The surface covered by this binder consists of a β-strand of the target, the loops at either end of it, and the face of a neighbouring helix. The target is a reverse transcriptase RNase H-like domain-containing protein from Austropuccinia psidii MF-1, possibly just one domain of it, and the binder is a 94-residue minibinder. All structures here are computed, and every statement about binding rests on calculation rather than experiment.

Target sequence: MPDLKIPFKLYIDASGDELGAALLQVQIINHEPVEGPICFISRKIKPTEARYGESHMECLCLVWALEKLNYFLEGCVYEVKTDCSAVK

Starting binder: QNLILKNKNLDEKKKKVEKAKKKAIKKLKEKDEYKNIPFRLSAKVEDDRTVTLKLFDEDDKLLKQIRLITKNEEAYELAFEFYIKKYEEIKKLQ

At the outset, the binder's third strand (around positions 64 to 69) pairs with target residues Y78 to T82, backbone to backbone. The following loop reaches target T82, S55 and E58, and the binder's second helix lies against the target helix. Each round makes substitutions in the parent sequence, meaning the best design so far, and is compared with it.

Round 1 changes A to M at position 75 and L to K at position 78, both in the binder's second helix. A75 only grazes target C59 and L62, while L78 rests on C59 and V63. The modelled interaction gets stronger, and both substitutions enter the parent sequence. M75 reaches target I12, E58, C59, L62 and T82, whereas K78 keeps only C59. Methionine's long, flexible, nonpolar side chain probably fills space that alanine leaves empty, though neither substitution is tested alone.

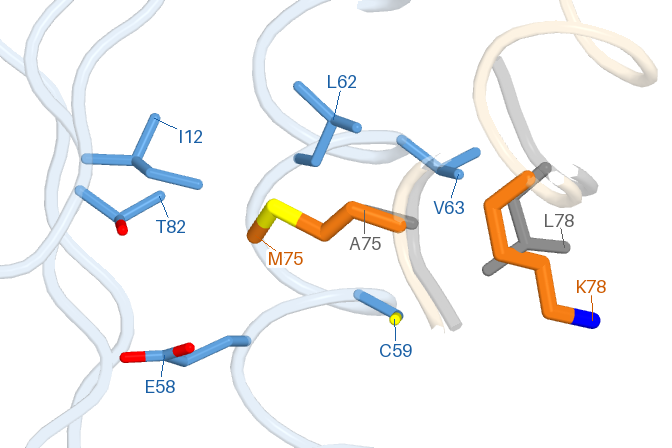
A to M at position 75 and L to K at position 78 near target I12, E58, C59, L62, V63 and T82, with old side chains gray, new ones orange and target residues blue. Throughout, dashed lines are the polar contacts of just the one model drawn; the text goes by what most predictions agree on, which may be fewer bonds.

Round 2 tries Q to W at position 65 and N to R at position 72. Binder Q65 lies against target V77 and pairs with the Y78 backbone; N72 hydrogen-bonds to target S55 and E58. The modelled interaction becomes much weaker, and no reliable bound arrangement emerges. Both replacements are larger, and arginine may be too long for asparagine's close-range bonds, but either could be responsible.

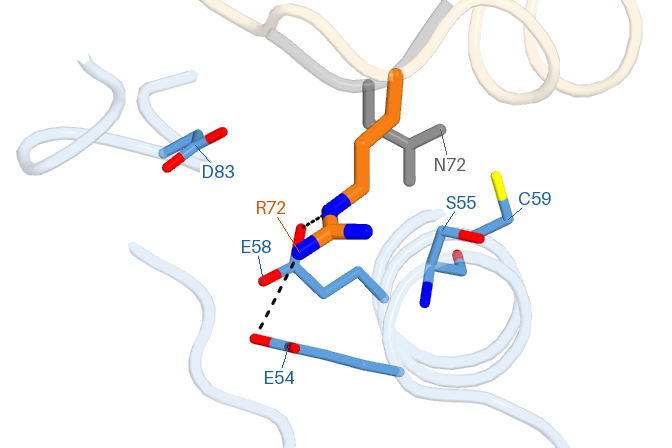
N to R at position 72, with target S55, E58 and C59.

In round 3 the substitution is K to S at position 64, where the binder's lysine bonds to the backbone of target L73 and leans on target E74. This strengthens the modelled interaction, so S64 is carried forward. The serine sits against target G75 and hydrogen-bonds to the C76 backbone, and binder Q65 now pairs with C76 too. A small polar residue seems to let the strand pairing extend. That apparently outweighs the loss of binder M75's contact with I12 and of the bonds from binder Y83 and E89 to target Y78 and N70.

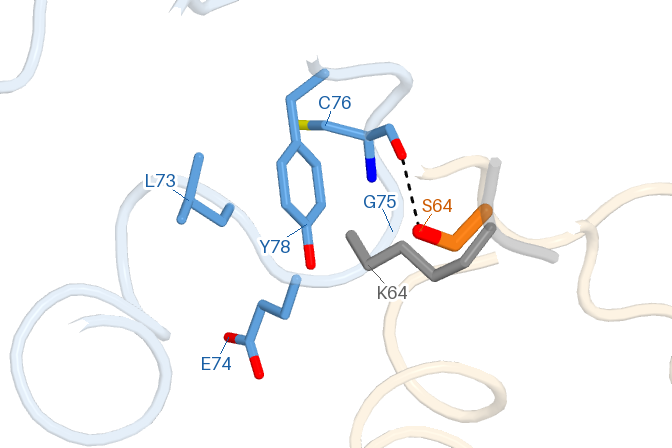
K to S at position 64, beside target L73, E74, G75 and C76.

Round 4 combines S to L at position 64 with Q to L at position 65, replacing the binder residues that bond to target C76. The result is a far weaker modelled interaction. L64 merely brushes target L73 and C76, and L65 keeps V77 and Y78 but loses the C76 pairing. Leucine has no hydroxyl to offer, and the end of the strand plausibly loosens. New bonds from binder K85 and K86 to target E67 and N70 do not compensate.

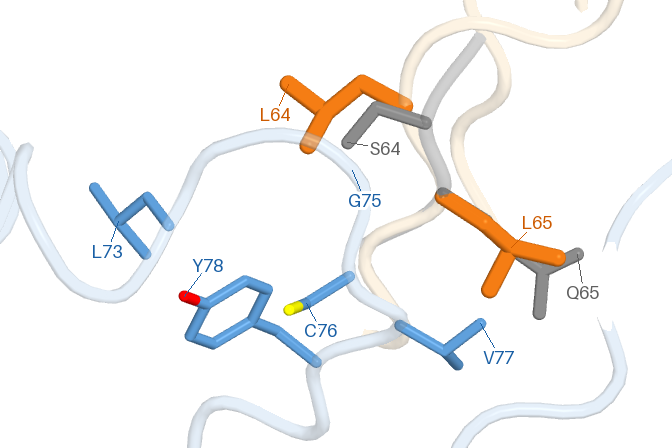
S to L at position 64 and Q to L at position 65, along target G75, C76, V77 and Y78.

Round 5 makes R to E at position 49 and R to Q at position 67. Binder R49 hardly touches target T82 and D83, while R67 pairs with the backbone of Y78 and V80 and forms a salt bridge with E79. The modelled interaction weakens sharply, and the binder docks differently. Q67 now pairs with the backbone of target F40, and E49 has no lasting contact. The lost salt bridge may have helped select the original strand, although both substitutions remove positive charge.

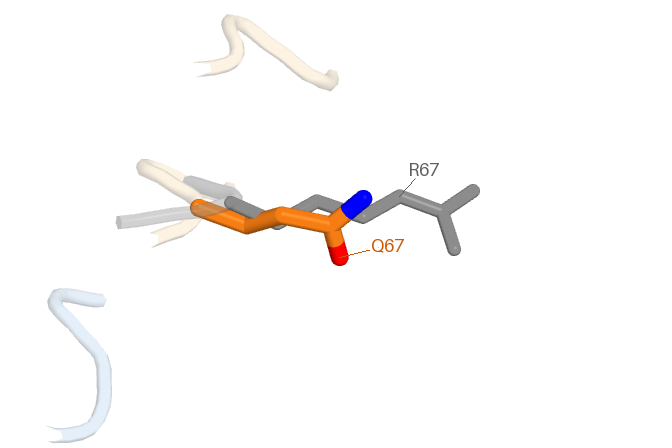
R to Q at position 67, with the parent binder overlaid on the variant's pose and no target residue near enough to draw.

Round 6 changes T to V at position 70, in the binder loop, where threonine both touches and hydrogen-bonds to target T82. The modelled interaction is much weaker, with no dependable placement of the binder. Valine has nearly the same shape as threonine but carries a methyl in place of the hydroxyl, which suggests that the hydroxyl's bonding is what matters.

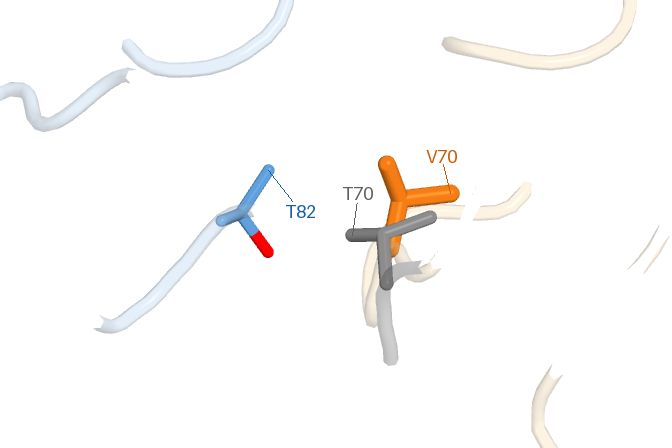
T to V at position 70 beside target T82, with the variant overlaid on the parent's pose.

Round 7 pairs R to V at position 67 with E to Y at position 74. Binder R67 makes the salt bridge to target E79, and the binder's E74 hydrogen-bonds to target S55. A large weakening of the modelled interaction follows, and the binder's position becomes uncertain. Valine suits a strand but cannot supply a charge, which fits round 5; the bulky tyrosine may also contribute.

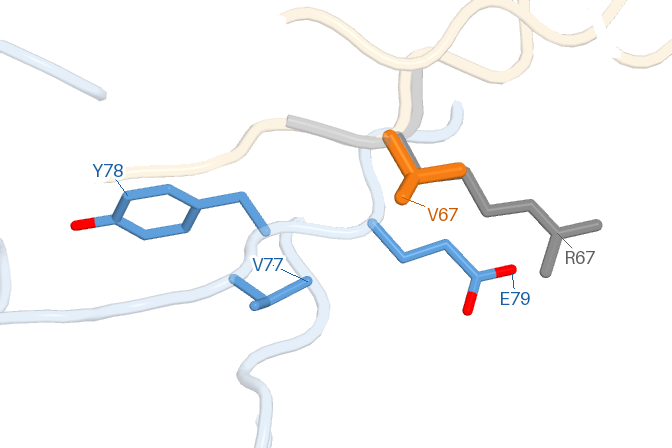
R to V at position 67, opposite target V77, Y78 and E79.

Round 8 tests I to Q at position 69. This binder isoleucine lies on target E79 and K81 and pairs with the backbone of V80 and T82. The modelled interaction gets weaker. Q69 keeps all those contacts, so they do not explain the result. Possibly isoleucine, being branched and nonpolar, steadies the strand and covers the carbon stems of E79 and K81 better.

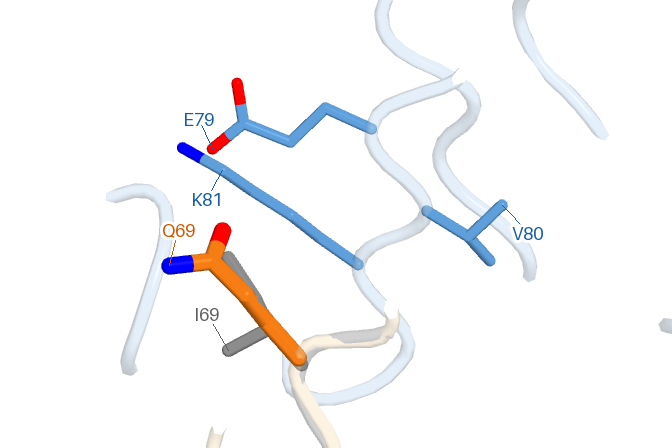
I to Q at position 69, opposite target E79, V80 and K81.

Round 9 brings Q to M at position 65 and I to V at position 69. Binder Q65 meets target C76 to Y78, and I69 meets E79 to T82. Together they weaken the modelled interaction. V69 retains isoleucine's partners, but M65 loses the C76 pairing, and binder S64 loses its bond to C76 as well. Fraying at that end of the strand is a likely cause, and valine's smaller surface may add to it.

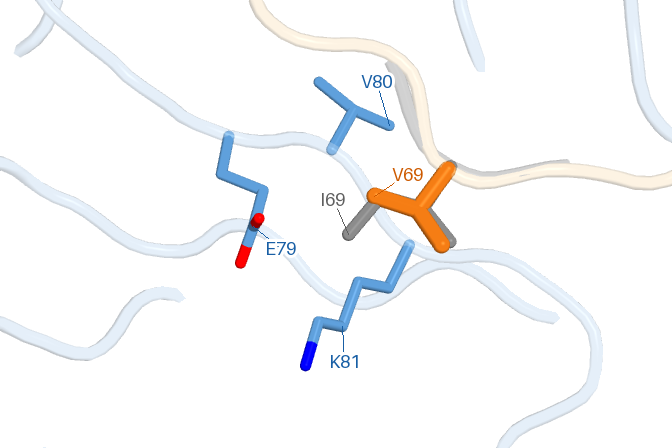
I to V at position 69, with target E79, V80 and K81.

Round 10 changes K to D at position 71, a binder loop residue that only skims target T82. The modelled interaction gets far weaker. D71 makes similarly faint contact with T82 and C84, so the contacts offer no explanation. The negative charge might be unwelcome near target D83, or aspartate might reshape the loop.

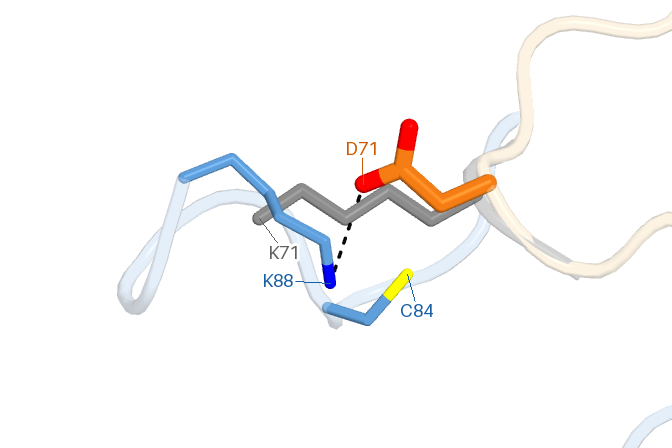
K to D at position 71, near target C84 and K88.

Round 11 introduces Q to F at position 65 and L to R at position 93. Binder Q65 pairs with target C76 and Y78, and L93 rests on the target's E74. Here the modelled interaction is much weaker. R93 gains a salt bridge to that glutamate, but both F65 and S64 lack the bonds to C76. Leucine, methionine and phenylalanine at position 65 all coincide with lost C76 pairing, which points toward glutamine, though each comes with a second substitution.

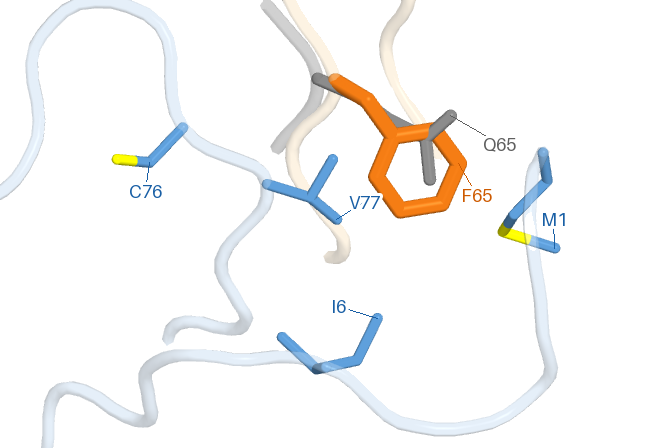
Q to F at position 65, among target M1, I6, C76 and V77.

Round 12 makes K to R at position 71 and N to A at position 72. Binder K71 is barely in contact with target T82, whereas N72 bonds to S55 and E58. The modelled interaction weakens greatly, leaving no trustworthy bound structure. Arginine preserves lysine's charge, while alanine removes asparagine's amide entirely, making position 72 the likelier cause.

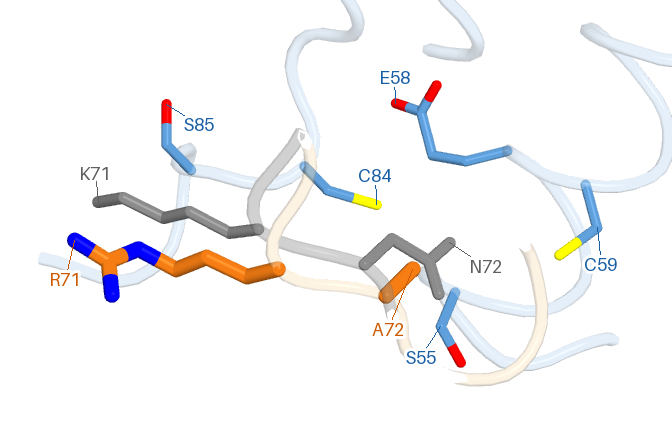
K to R at position 71 and N to A at position 72, near target S55, E58 and C84.

In round 13, Q to W at position 65 accompanies I to W at position 66. Binder Q65 lies along target C76 to Y78, and I66 nestles against Y78 and V80. The modelled interaction again becomes far weaker, and the binder finds no convincing placement. Adjacent strand residues point to opposite faces of a sheet, so these large rings could crowd both sides of the pairing.

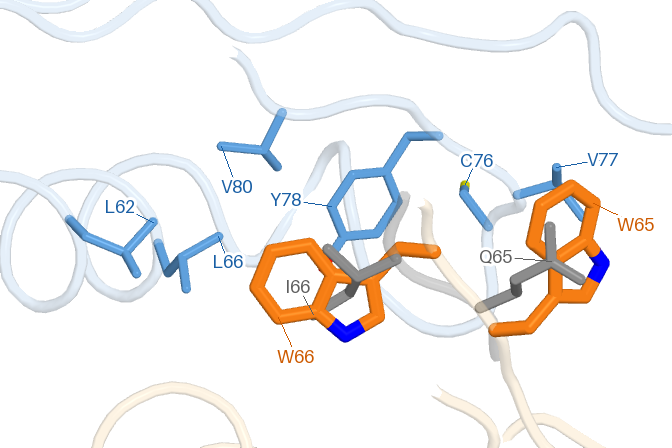
Q to W at position 65 and I to W at position 66, with target L62, L66, V77, Y78 and V80.

Round 14 tries R to W at position 67 alone, replacing the binder's salt-bridge partner for target E79. The modelled interaction gets much weaker. As in round 5, the binder relocates and position 67 pairs with target F40. Glutamine, valine and tryptophan differ widely but all lack positive charge, supporting the inference that arginine holds the strand in place through E79.

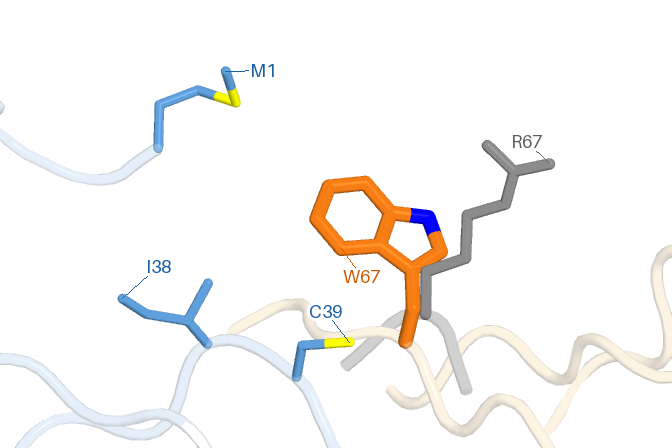
R to W at position 67 near target M1, I38 and C39, with the parent binder overlaid on the variant's pose.

Round 15 combines N to F at position 72 with M to S at position 75. Binder N72 bonds to target S55 and E58, and M75 sits among E58, C59, L62 and T82. The outcome is a much weaker modelled interaction, without a reliable pose. Phenylalanine cannot make the amide's bonds and serine cannot fill methionine's space; either loss might suffice.

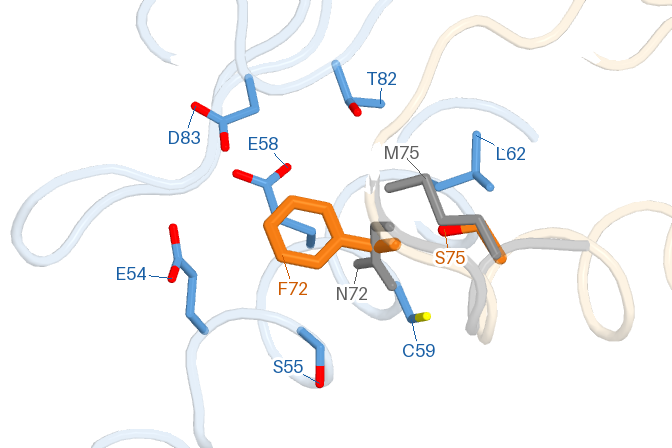
N to F at position 72 and M to S at position 75, with target S55, E58, C59, L62 and T82.

Round 16 changes K to R at position 86 and E to P at position 88, in the binder's second helix. In the parent sequence, K86 just grazes target N70, and E88 has no consistent target contact. The modelled interaction gets stronger, and both substitutions are kept. R86 lies against the target's E74 and forms a salt bridge with it, although the bond from binder E74 to target S55 disappears, as does part of N72's bonding to S55. Arginine's reach and broad charged tip plausibly account for the gain. P88 has no steady contact, but proline can bend a helix, so an indirect role remains possible.

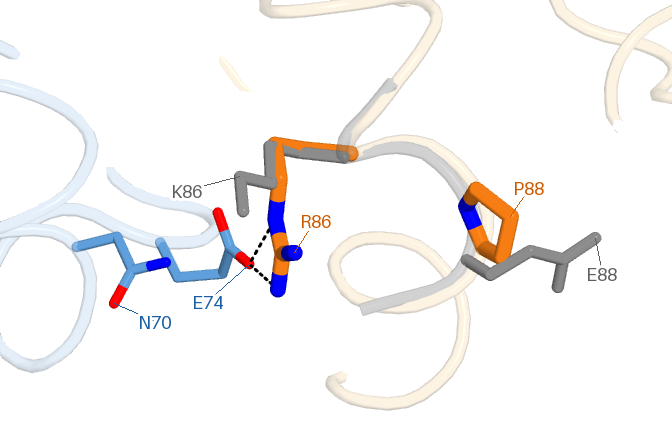
K to R at position 86 and E to P at position 88, with target N70 and E74.

Round 17 tests L to I at position 93, where the binder's leucine rests on target E74. The modelled interaction is essentially unchanged, and the parent sequence keeps leucine. I93 touches the same glutamate, suggesting that either branched shape can cover its carbon stem.

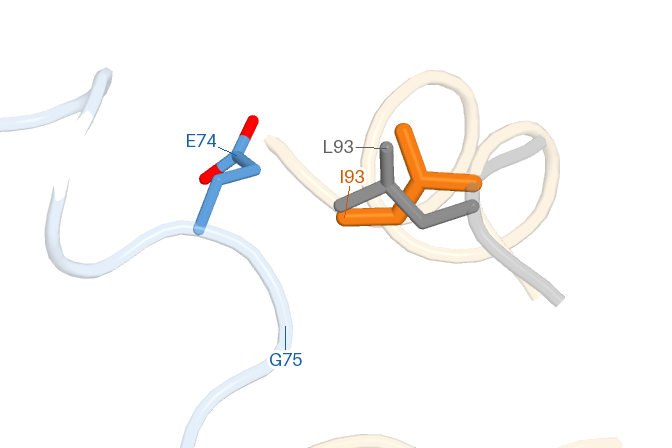
L to I at position 93, beside target E74 and G75.

Round 18 changes R to Y at position 49, a binder loop residue in faint contact with target T82, V87 and K88. The strength of the modelled interaction stays about the same, so R49 remains. Y49 makes no persistent contact. This position appears peripheral, which makes position 67 the more probable cause in round 5, though glutamate at 49 is never tested alone.

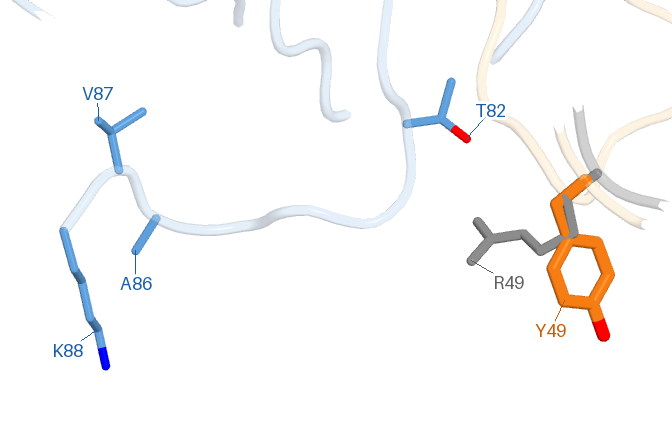
R to Y at position 49, near target T82, A86, V87 and K88.

The best design overall is the one from round 16, carrying S64, M75, K78, R86 and P88. Its interface is predicted with confidence, and its modelled interaction is far stronger than that of the starting binder.

Final binder: QNLILKNKNLDEKKKKVEKAKKKAIKKLKEKDEYKNIPFRLSAKVEDDRTVTLKLFDEDDKLLSQIRLITKNEEMYEKAFEFYIKRYPEIKKLQ

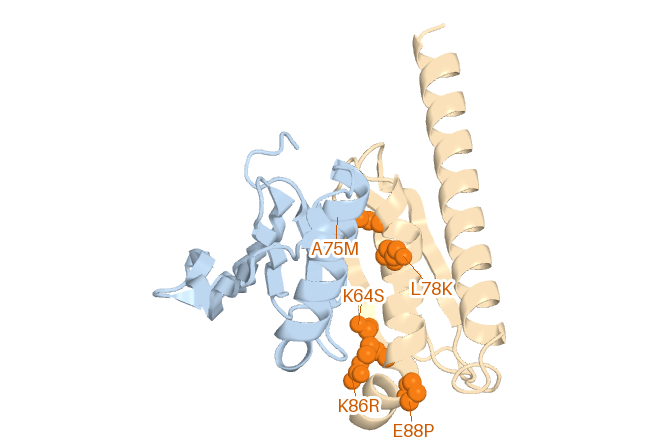
The whole final complex, with the target pale blue, the binder pale orange, and side chains that differ from the start as orange spheres.

The predictions favor a binder whose strand pairs with the target from C76 to T82. Along that strand they prefer a small polar serine at binder position 64, a positive arginine at 67 facing target E79, and a branched nonpolar isoleucine at 69. The following loop is best served by threonine's hydroxyl at 70 for target T82 and lysine rather than aspartate at 71. Paired substitutions give less direct support for glutamine at 65, asparagine at 72 for target S55 and E58, a long nonpolar side chain at 75 against target C59 and L62, and arginine at 86 for target E74.

Position 93 accepts leucine or isoleucine, and position 49 arginine or tyrosine. The predictions argue against bulky hydrophobic residues at binder positions 64 to 66, loss of the charge at 67, and removal of the loop's hydrogen-bonding groups, even when the replacement has the same shape.